# Fitting a minibinder to a DUF2007 protein

A lone tryptophan stands out among the aliphatic side chains of this site on a DUF2007 domain-containing protein from Pseudomonadota. All structures and binding outcomes here come from computational prediction, not measurement.

Target sequence: MKIVYRAENIIDANLVKGALEIEGITAFVSGEYLTGAAGELPCWNLVAVMVADHDVERAAPIAGRIDLALREQRAQNDGLAGEALPA

Starting binder: SSRRERIKRRFFRIFKRTVREFKRYIEKYANRNPEGDELLDILDRILRFLDRVPPDDLDAILKFLESLDGSSSRIVRMFIRFFRVMRKLL

The predicted pose of the binder on its target:
């Protein structure tokens, strides 16, 4: 098994997993069941999306495109109060 | 009834499954946490709406999620982001 995406939270991880499944790639979310510290925070640290070794080359670009889209969407929502200056 | 419509319905099912799986995960957590009880109520409201909405009415779903984006749940914002990204892949 290899990691193709390191998520900031379990919801983002399940989005990437879902997108991989649409493309016919079996994926697993790790860390959501194994860390007691994750139960204290809604953003579950140490969450990763994993695929079989033979699926990595096909999965990695898909995960990367979803990661980019998540970062763009996060910047739009958080950037309403965030770092980007109007000027 | 094109490939786009089939993908749209698959995204709807994946979104609904994701909400259900997250609810099950929080159920294990919330038995020990009052904040989890509030989140479970929000997740139940989402699931009840998803049971009634046509699966291809993505605008209605997003509008409903945005109506829940009050002061109470950062998780609702994560679901909105999930849905917006999922829709853009169509």
């Amino acid at each position: 098994m290899k990691i193709v995406y390191r998520a900031e939270n379990i919801i983002d991880a399940n989005l990437v997993k879902g997108a991989l499944e649409i493309e016919g790639i079996t994926a697993f979310v790790s860390g959501e069941y194994l860390t007691g510290a994750a139960g204290e925070l809604p953003c579950w640290n140490l969450v990763a999306v994993m695929v079989a070794d033979h699926d990595v080359e096909r999965a990695a670009p898909i995960a990367g495109r979803i990661d980019l889209a998540l970062r763009e969407q996060r910047a739009q929502n958080d950037g309403l109060a965030g770092e980007a200056l109007p000027a | 009834s094109s490939r786009r419509e089939r993908i749209k319905r698959r995204f709807f099912r994946i979104f609904k499954r994701t909400v259900r799986e997250f609810k099950r995960y929080i159920e294990k957590y919330a038995n020990r946490n009052p904040e989890g009880d509030e989140l479970l109520d929000i997740l139940d409201r989402i699931l009840r709406f998803l049971d009634r909405v046509p699966p291809d009415d993505l605008d209605a779903i997003l509008k409903f999620l945005e109506s829940l984006d009050g002061s109470s749940s950062r998780i609702v914002r994560m679901f909105i982001r999930f849905f917006r990204v999922m829709r853009k892949l169509l």

The 90-residue binder meets the target with helices 1 and 4. Each round modifies the current lead, initially the starting binder. Residues belong to the binder unless marked as the target's.

## Round 1: Arg10Leu, Ile26Met, Ile75Met, Val85Ser

Problem: Do these replacements push predicted affinity up or down?

Solution: Far down, and no reliable pose emerges. Val85 had rested against target Leu15, Ala69 and Leu70, and Arg10 against target Ile22. Polar serine plausibly suits that greasy patch poorly, though no replacement is tested alone.

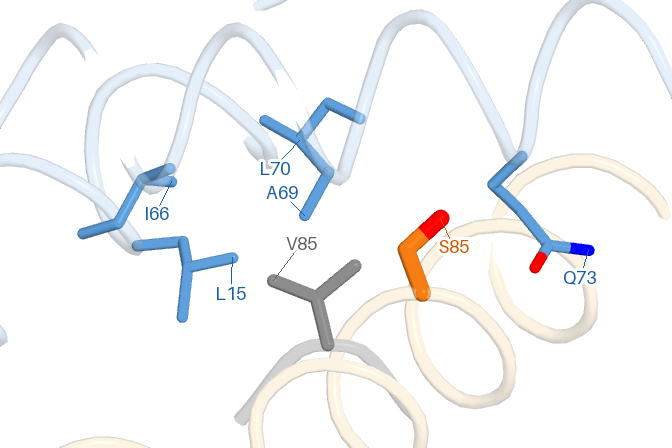
Val85Ser, with the old side chain gray, the new one orange, and target residues including Leu15, Ala69 and Leu70 blue. In every panel, a dashed line is a polar contact in that particular model; only those that persist from model to model count as bonds in the text.

## Round 2: Arg10Lys, Phe22Met, Arg81Trp, Phe82Ser

Problem: Would this set be a step backward?

Solution: Yes, predicted binding worsens sharply, leaving no trustworthy pose. Phe82 had covered target Ile11 and Leu15, while Arg81 formed a salt bridge with target Asp12. Removing both hydrophobic cover and charge may be responsible.

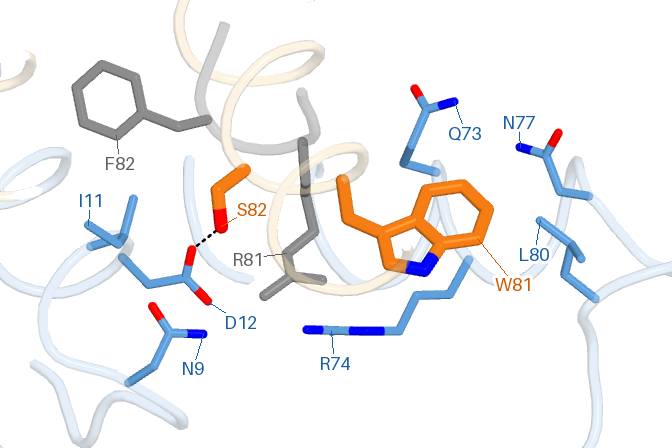
Arg81Trp and Phe82Ser near target Ile11, Asp12 and Gln73.

## Round 3: Tyr25Phe, Tyr29Glu, Arg81Lys

Problem: Is this variant worth synthesizing for tighter binding?

Solution: No, it is predicted to bind worse. Phe25 keeps target Tyr33 and adds target Pro42, Lys81 preserves arginine's contacts, and Glu29 loses only glancing ones. These small differences do not explain the decline.

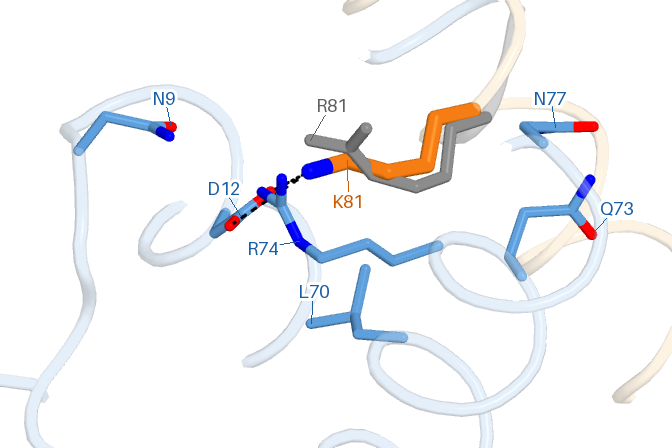
Arg81Lys near target Asp12, Leu70 and Gln73.

## Round 4: Phe11Leu, Phe22Val, Phe82Met, Lys88Leu

Problem: Is this variant affinity-enhancing, affinity-reducing or neutral?

Solution: Strongly affinity-enhancing in the prediction, and it becomes the current lead. Leu11 retains target Ile22, Met82 retains target Ile11 and Leu15, and position 22 moves from target Ile10 to Ile11. Leu88 only grazes the surface. Slimmer hydrophobic side chains may let the helices settle better than three rigid rings do, although the credit belongs to the set.

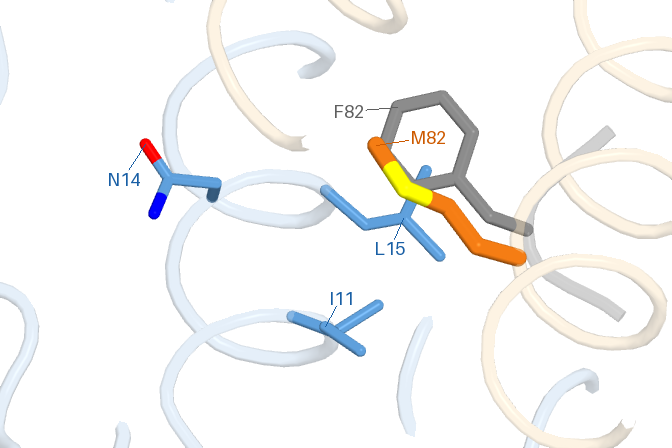
Phe82Met beside target Ile11, Asn14 and Leu15.

## Round 5: Ile14Thr, Tyr25Leu, Tyr29Glu, Met78Arg

Problem: Which way do these replacements move predicted affinity?

Solution: Neither direction, it seems, so the current lead stays. Thr14 only brushes target Gly18, where isoleucine sat snugly. Leu25 trades target Tyr33 for Ile10, and Arg78 keeps target Ile11, perhaps through its hydrocarbon stem.

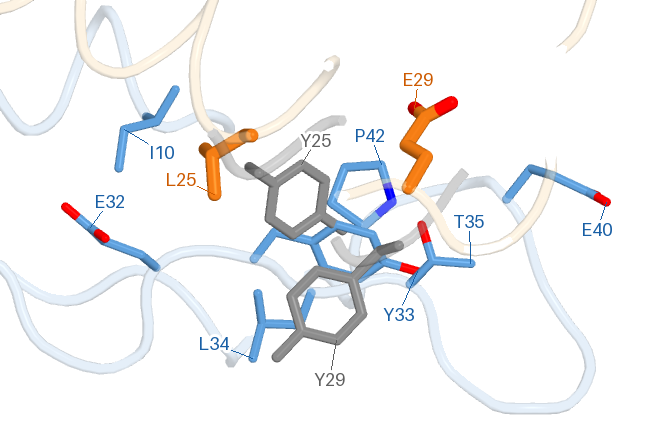
Tyr25Leu and Tyr29Glu near target Ile10, Tyr33 and Thr35.

## Round 6: Tyr25Leu, Gly36Thr, Met78Ala, Phe79Leu

Problem: Would these replacements set the binder back?

Solution: No, they are a predicted step forward and are carried on. The pose shifts: Leu25 leaves target Tyr33 for Cys43, Ala78 exchanges target Asn9 for Trp44, and Leu79 keeps target Ile11. Thr36 makes no lasting contact. Reduced bulk may permit this new seating, which gains a hydrogen bond from Thr18 to target Asn14 but loses Arg17's salt bridge to target Glu21.

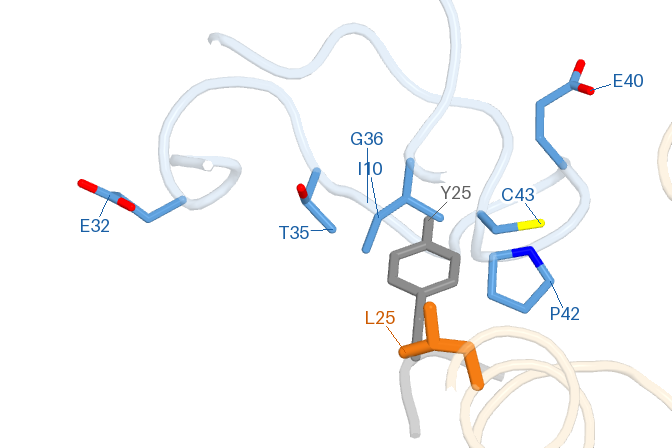
Tyr25Leu near target Ile10, Pro42 and Cys43.

## Round 7: Glu21Gln, Arg81His, Leu89Phe

Problem: Does this variant merit synthesis as a tighter binder?

Solution: Probably not; predicted binding looks unchanged. Gln21 and Phe89 keep their predecessors' partners. His81 gives up target Leu70 but escapes the like charge of target Arg74 and hydrogen-bonds to target Asn77, possibly an even trade.

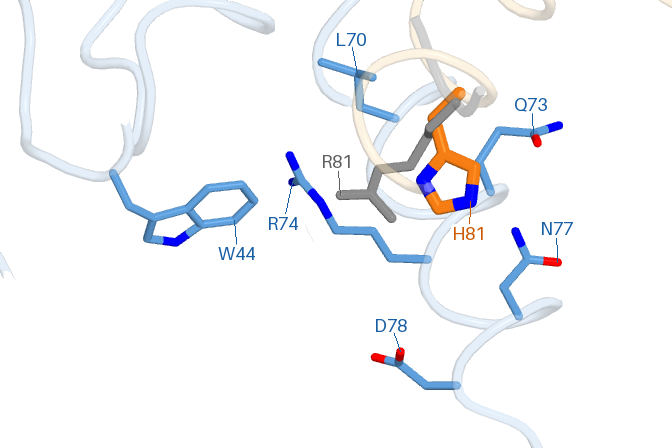
Arg81His near target Gln73, Arg74 and Asn77.

## Round 8: Glu21Lys, Tyr29Phe, Met82Gln, Val85Ala

Problem: How would you classify this variant's effect on affinity?

Solution: Strongly affinity-reducing, as modelled. Ala85 no longer reaches target Leu15 or Ile66, and Gln82 puts a polar amide against target Ile11 and Leu15. Poorer hydrophobic packing apparently outweighs Gln82's new hydrogen bond to the target backbone and Lys21's salt bridge to target Glu32.

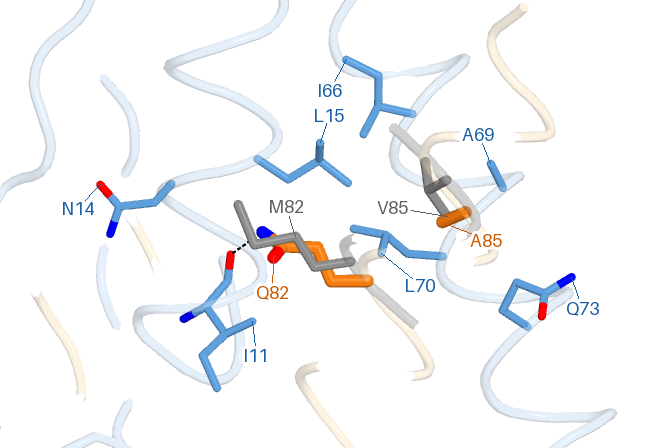
Val85Ala and Met82Gln near target Ile11, Leu15 and Ile66.

## Round 9: Ile14Leu, Glu21Arg, Leu25Val, Arg74Lys

Problem: Does predicted affinity rise or fall?

Solution: Neither, apparently. Leu14, Val25 and Lys74 preserve contacts with target Gly18, Cys43 and Trp44 respectively, as conservative replacements often do. Arg21 loses glutamate's hydrogen bond to target Asn14, suggesting that bond is dispensable.

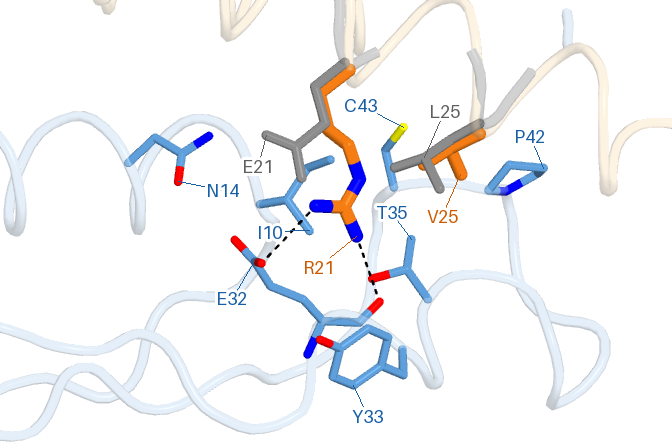
Leu25Val and Glu21Arg near target Ile10, Asn14 and Cys43.

## Round 10: Glu21Lys, Arg81Gly, Arg84Phe, Val85Leu

Problem: Would this combination lose ground?

Solution: Yes, predicted binding worsens greatly. Gly81 forfeits arginine's packing against target Leu70, Gln73 and Arg74, offering only a backbone hydrogen bond, and glycine may also loosen the helix. Phe84 scarcely reaches target Gln73, while Leu85 loses target Ile66.

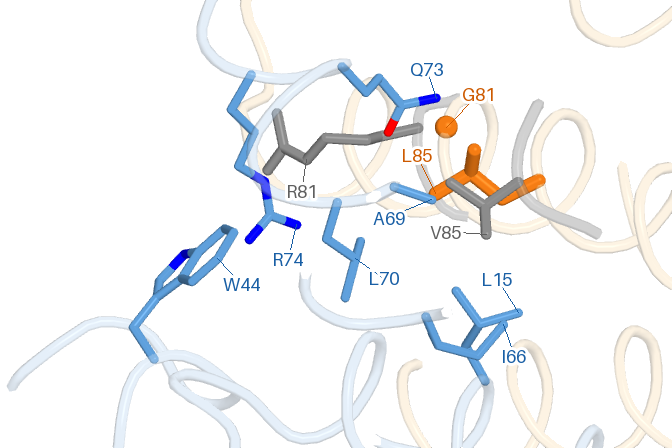
Val85Leu and Arg81Gly near target Ile66, Leu70 and Gln73.

## Round 11: Ile75Leu, Ala78Ile, Met82Phe

Problem: If tighter binding is the goal, is this worth making?

Solution: No, it is expected to bind worse. The pose shifts, Ile78 loses target Trp44, Phe82 loses target Asn14, and Leu75 only skims target Leu41. Added bulk at 78 and 82 may disturb the fit around target Ile11.

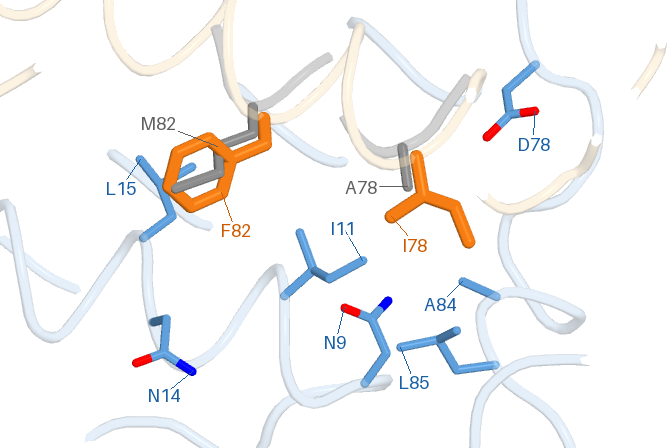
Met82Phe and Ala78Ile near target Ile11, Asn14 and Leu15.

## Round 12: Val22Asn, Ile75Phe, Ala78Trp, Leu79Ile

Problem: Is this set enhancing, reducing or neutral for affinity?

Solution: Severely reducing, by prediction, with no dependable pose. Val22, Ala78 and Leu79 had all converged on target Ile11, with Ile75 against target Leu41. A polar amide and two large rings plausibly disrupt this compact hydrophobic cluster.

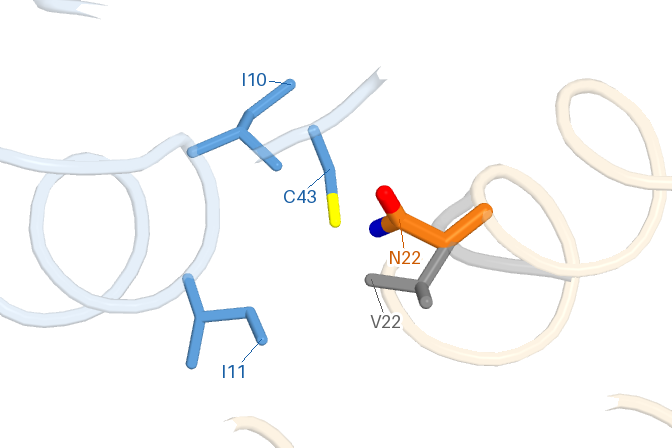
Val22Asn, overlaid on the earlier pose, near target Ile10, Ile11 and Cys43.

## Round 13: Arg10Tyr, Arg74Trp, Arg81Tyr

Problem: Do these aromatics push predicted affinity up or down?

Solution: Neither direction, it seems. Tyr10 and Tyr81 gain hydrogen bonds to target Glu21 and Asn77 respectively, and Trp74 keeps target Trp44. Packing lost elsewhere, including Leu89 against target Ile66, may cancel the gains.

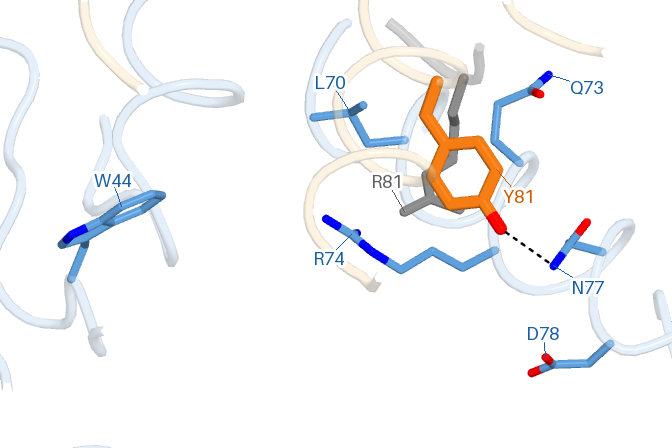
Arg81Tyr near target Gln73, Arg74 and Asn77.

## Round 14: Ile7Tyr, Val22Lys, Arg84Glu, Leu89Ile

Problem: Would this variant be a step backward?

Solution: Yes, a large predicted one, and its placement becomes uncertain. Val22 had nestled against target Ile11 and Cys43, where burying lysine's charge is probably costly. Enlarging Ile7 beside target Ile22, or reversing Arg84's charge beside target Gln73, could also contribute.

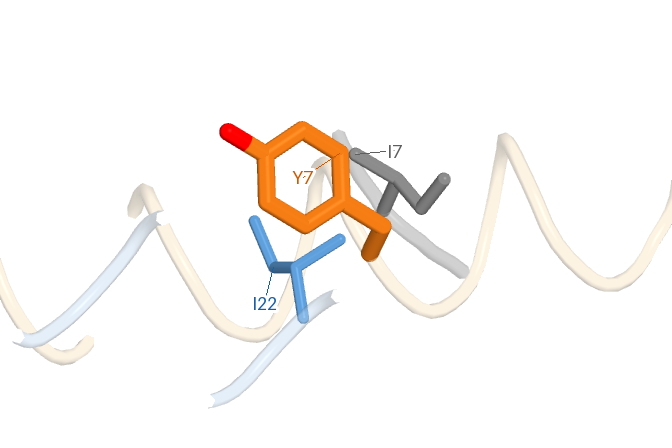
Ile7Tyr, overlaid on the earlier pose, beside target Ile22.

## Round 15: Arg74Tyr, Arg81Tyr, Arg84Leu

Problem: Is this one worth synthesizing to improve binding?

Solution: No, computed binding is worse. In a shifted pose, Tyr74 leaves target Trp44 to hydrogen-bond with target Asp12 and Arg74, Tyr81 moves to target Ile66, and Leu84 loses target Gln73. The new bonds seem not to repay the displacement.

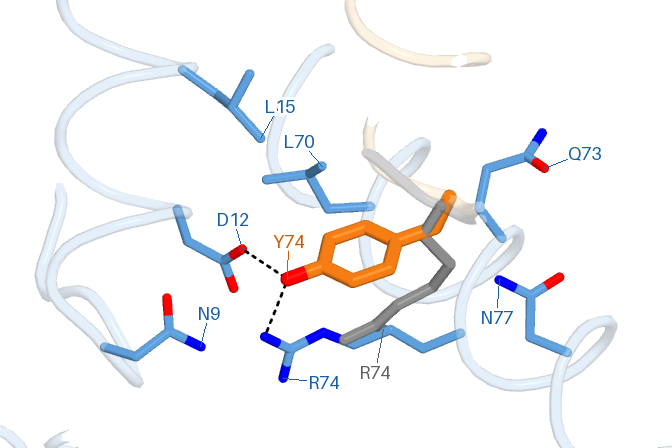
Arg74Tyr near target Asp12, Leu70 and Arg74, with the old binder overlaid on the new pose.

## Round 16: Ile75Leu, Met86Gln, Leu89Met

Problem: Would you class this variant as enhancing, reducing or neutral?

Solution: Affinity-enhancing in the prediction, making it the current lead. Position 75 moves from target Leu41 to Trp44, whose broad ring may suit leucine. Gln86 keeps target Leu15, and Met89 keeps target Ala19 and Ile66. Arg17 regains its salt bridge to target Glu21, but that also happens in rounds 11 and 15, so the bridge alone cannot explain the gain.

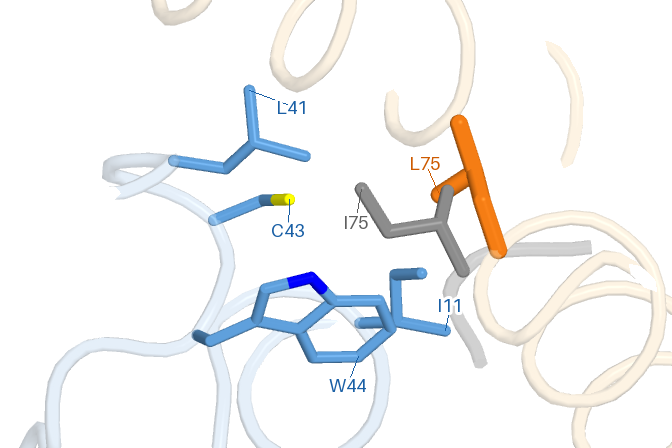
Ile75Leu near target Leu41 and Trp44.

## Round 17: Glu21Met, Leu25Phe, Asn31Tyr, Leu79Ser

Problem: In which direction does predicted affinity move?

Solution: Steeply down, without a credible pose. Leu79 had contacted target Ile11, and Leu25 target Ile10 and Pro42, while the other two positions hardly engaged. Serine's loss of hydrophobic surface is a reasonable suspect.

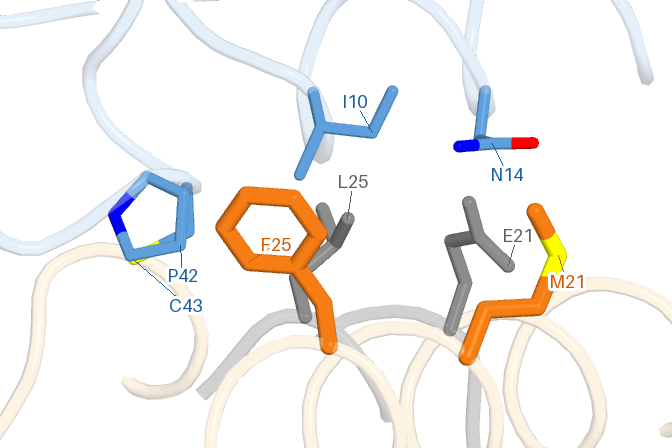
Leu25Phe and Glu21Met, overlaid on the earlier pose, near target Ile10, Asn14 and Pro42.

## Round 18: Val22Trp, Thr36Ile, Arg74Tyr

Problem: Would these replacements be a setback?

Solution: Yes, modelled binding is far worse and no clear pose forms. Tryptophan may overfill Val22's space against target Ile11 and Cys43. Replacing Arg74, which lay against target Trp44, may matter too.

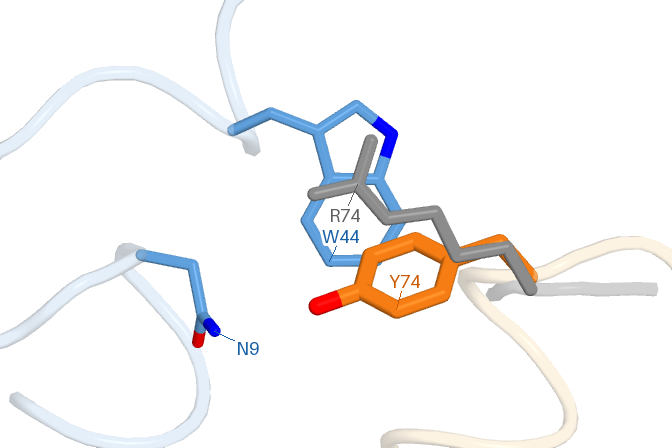
Arg74Tyr, overlaid on the earlier pose, near target Asn9 and Trp44.

## Round 19: Lys28Glu, Val53Ile, Ser71Tyr, Phe83Met

Problem: Is this variant worth making for higher affinity?

Solution: Probably not; predicted binding stays about level. None of these positions contacts the target consistently before or after, which likely explains the indifference.

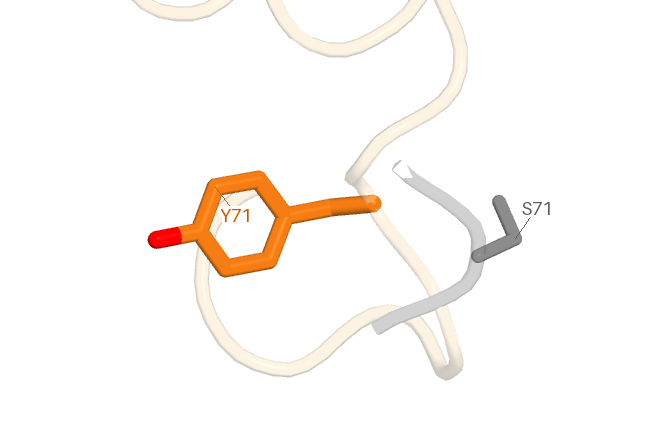
Ser71Tyr, with the old binder overlaid on the new pose and no target residue nearby.

## What this target wants

The best design is the round 16 variant, which also carries the replacements from rounds 4 and 6. It is predicted to bind far better than the start, with a confidently modelled interface.

Final binder: SSRRERIKRRLFRIFKRTVREVKRLIEKYANRNPETDELLDILDRILRFLDRVPPDDLDAILKFLESLDGSSSRLVRALIRMFRVQRLML

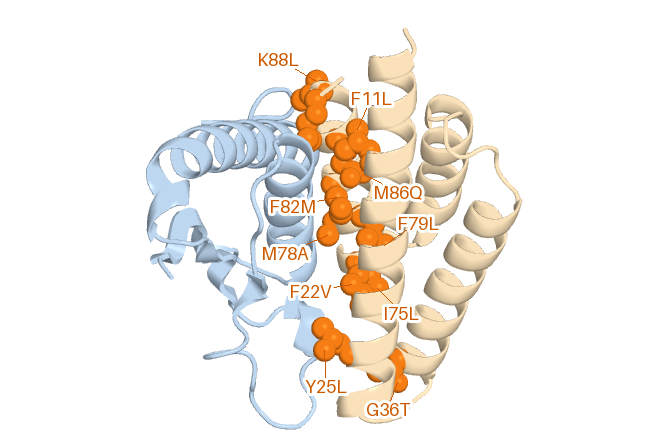
The final complex, with the target pale blue, the binder pale orange and changed side chains as orange spheres.

The predictions favor modestly sized hydrophobic side chains at the center: Val22, Leu79 and Met82 around target Ile11, and Val85 against target Leu15, Ile66, Ala69 and Leu70. Arg74, Leu75 and small Ala78 meet target Trp44. Leu11 and Ile14 extend the packing to target Ile22, Leu25 to target Ile10 and Pro42, and Met89 to target Ala19 and Ile66.

The edges appear more permissive, with histidine or tyrosine at 81 and tyrosine at 10 occurring in neutral variants, though extra hydrogen bonds bring no dependable gain. Because replacements come in groups, each preference is an inference. On that footing, the predictions argue against polar or charged residues at 22, 79, 82 and 85, large rings at 22, 78 and 82, and glycine at 81.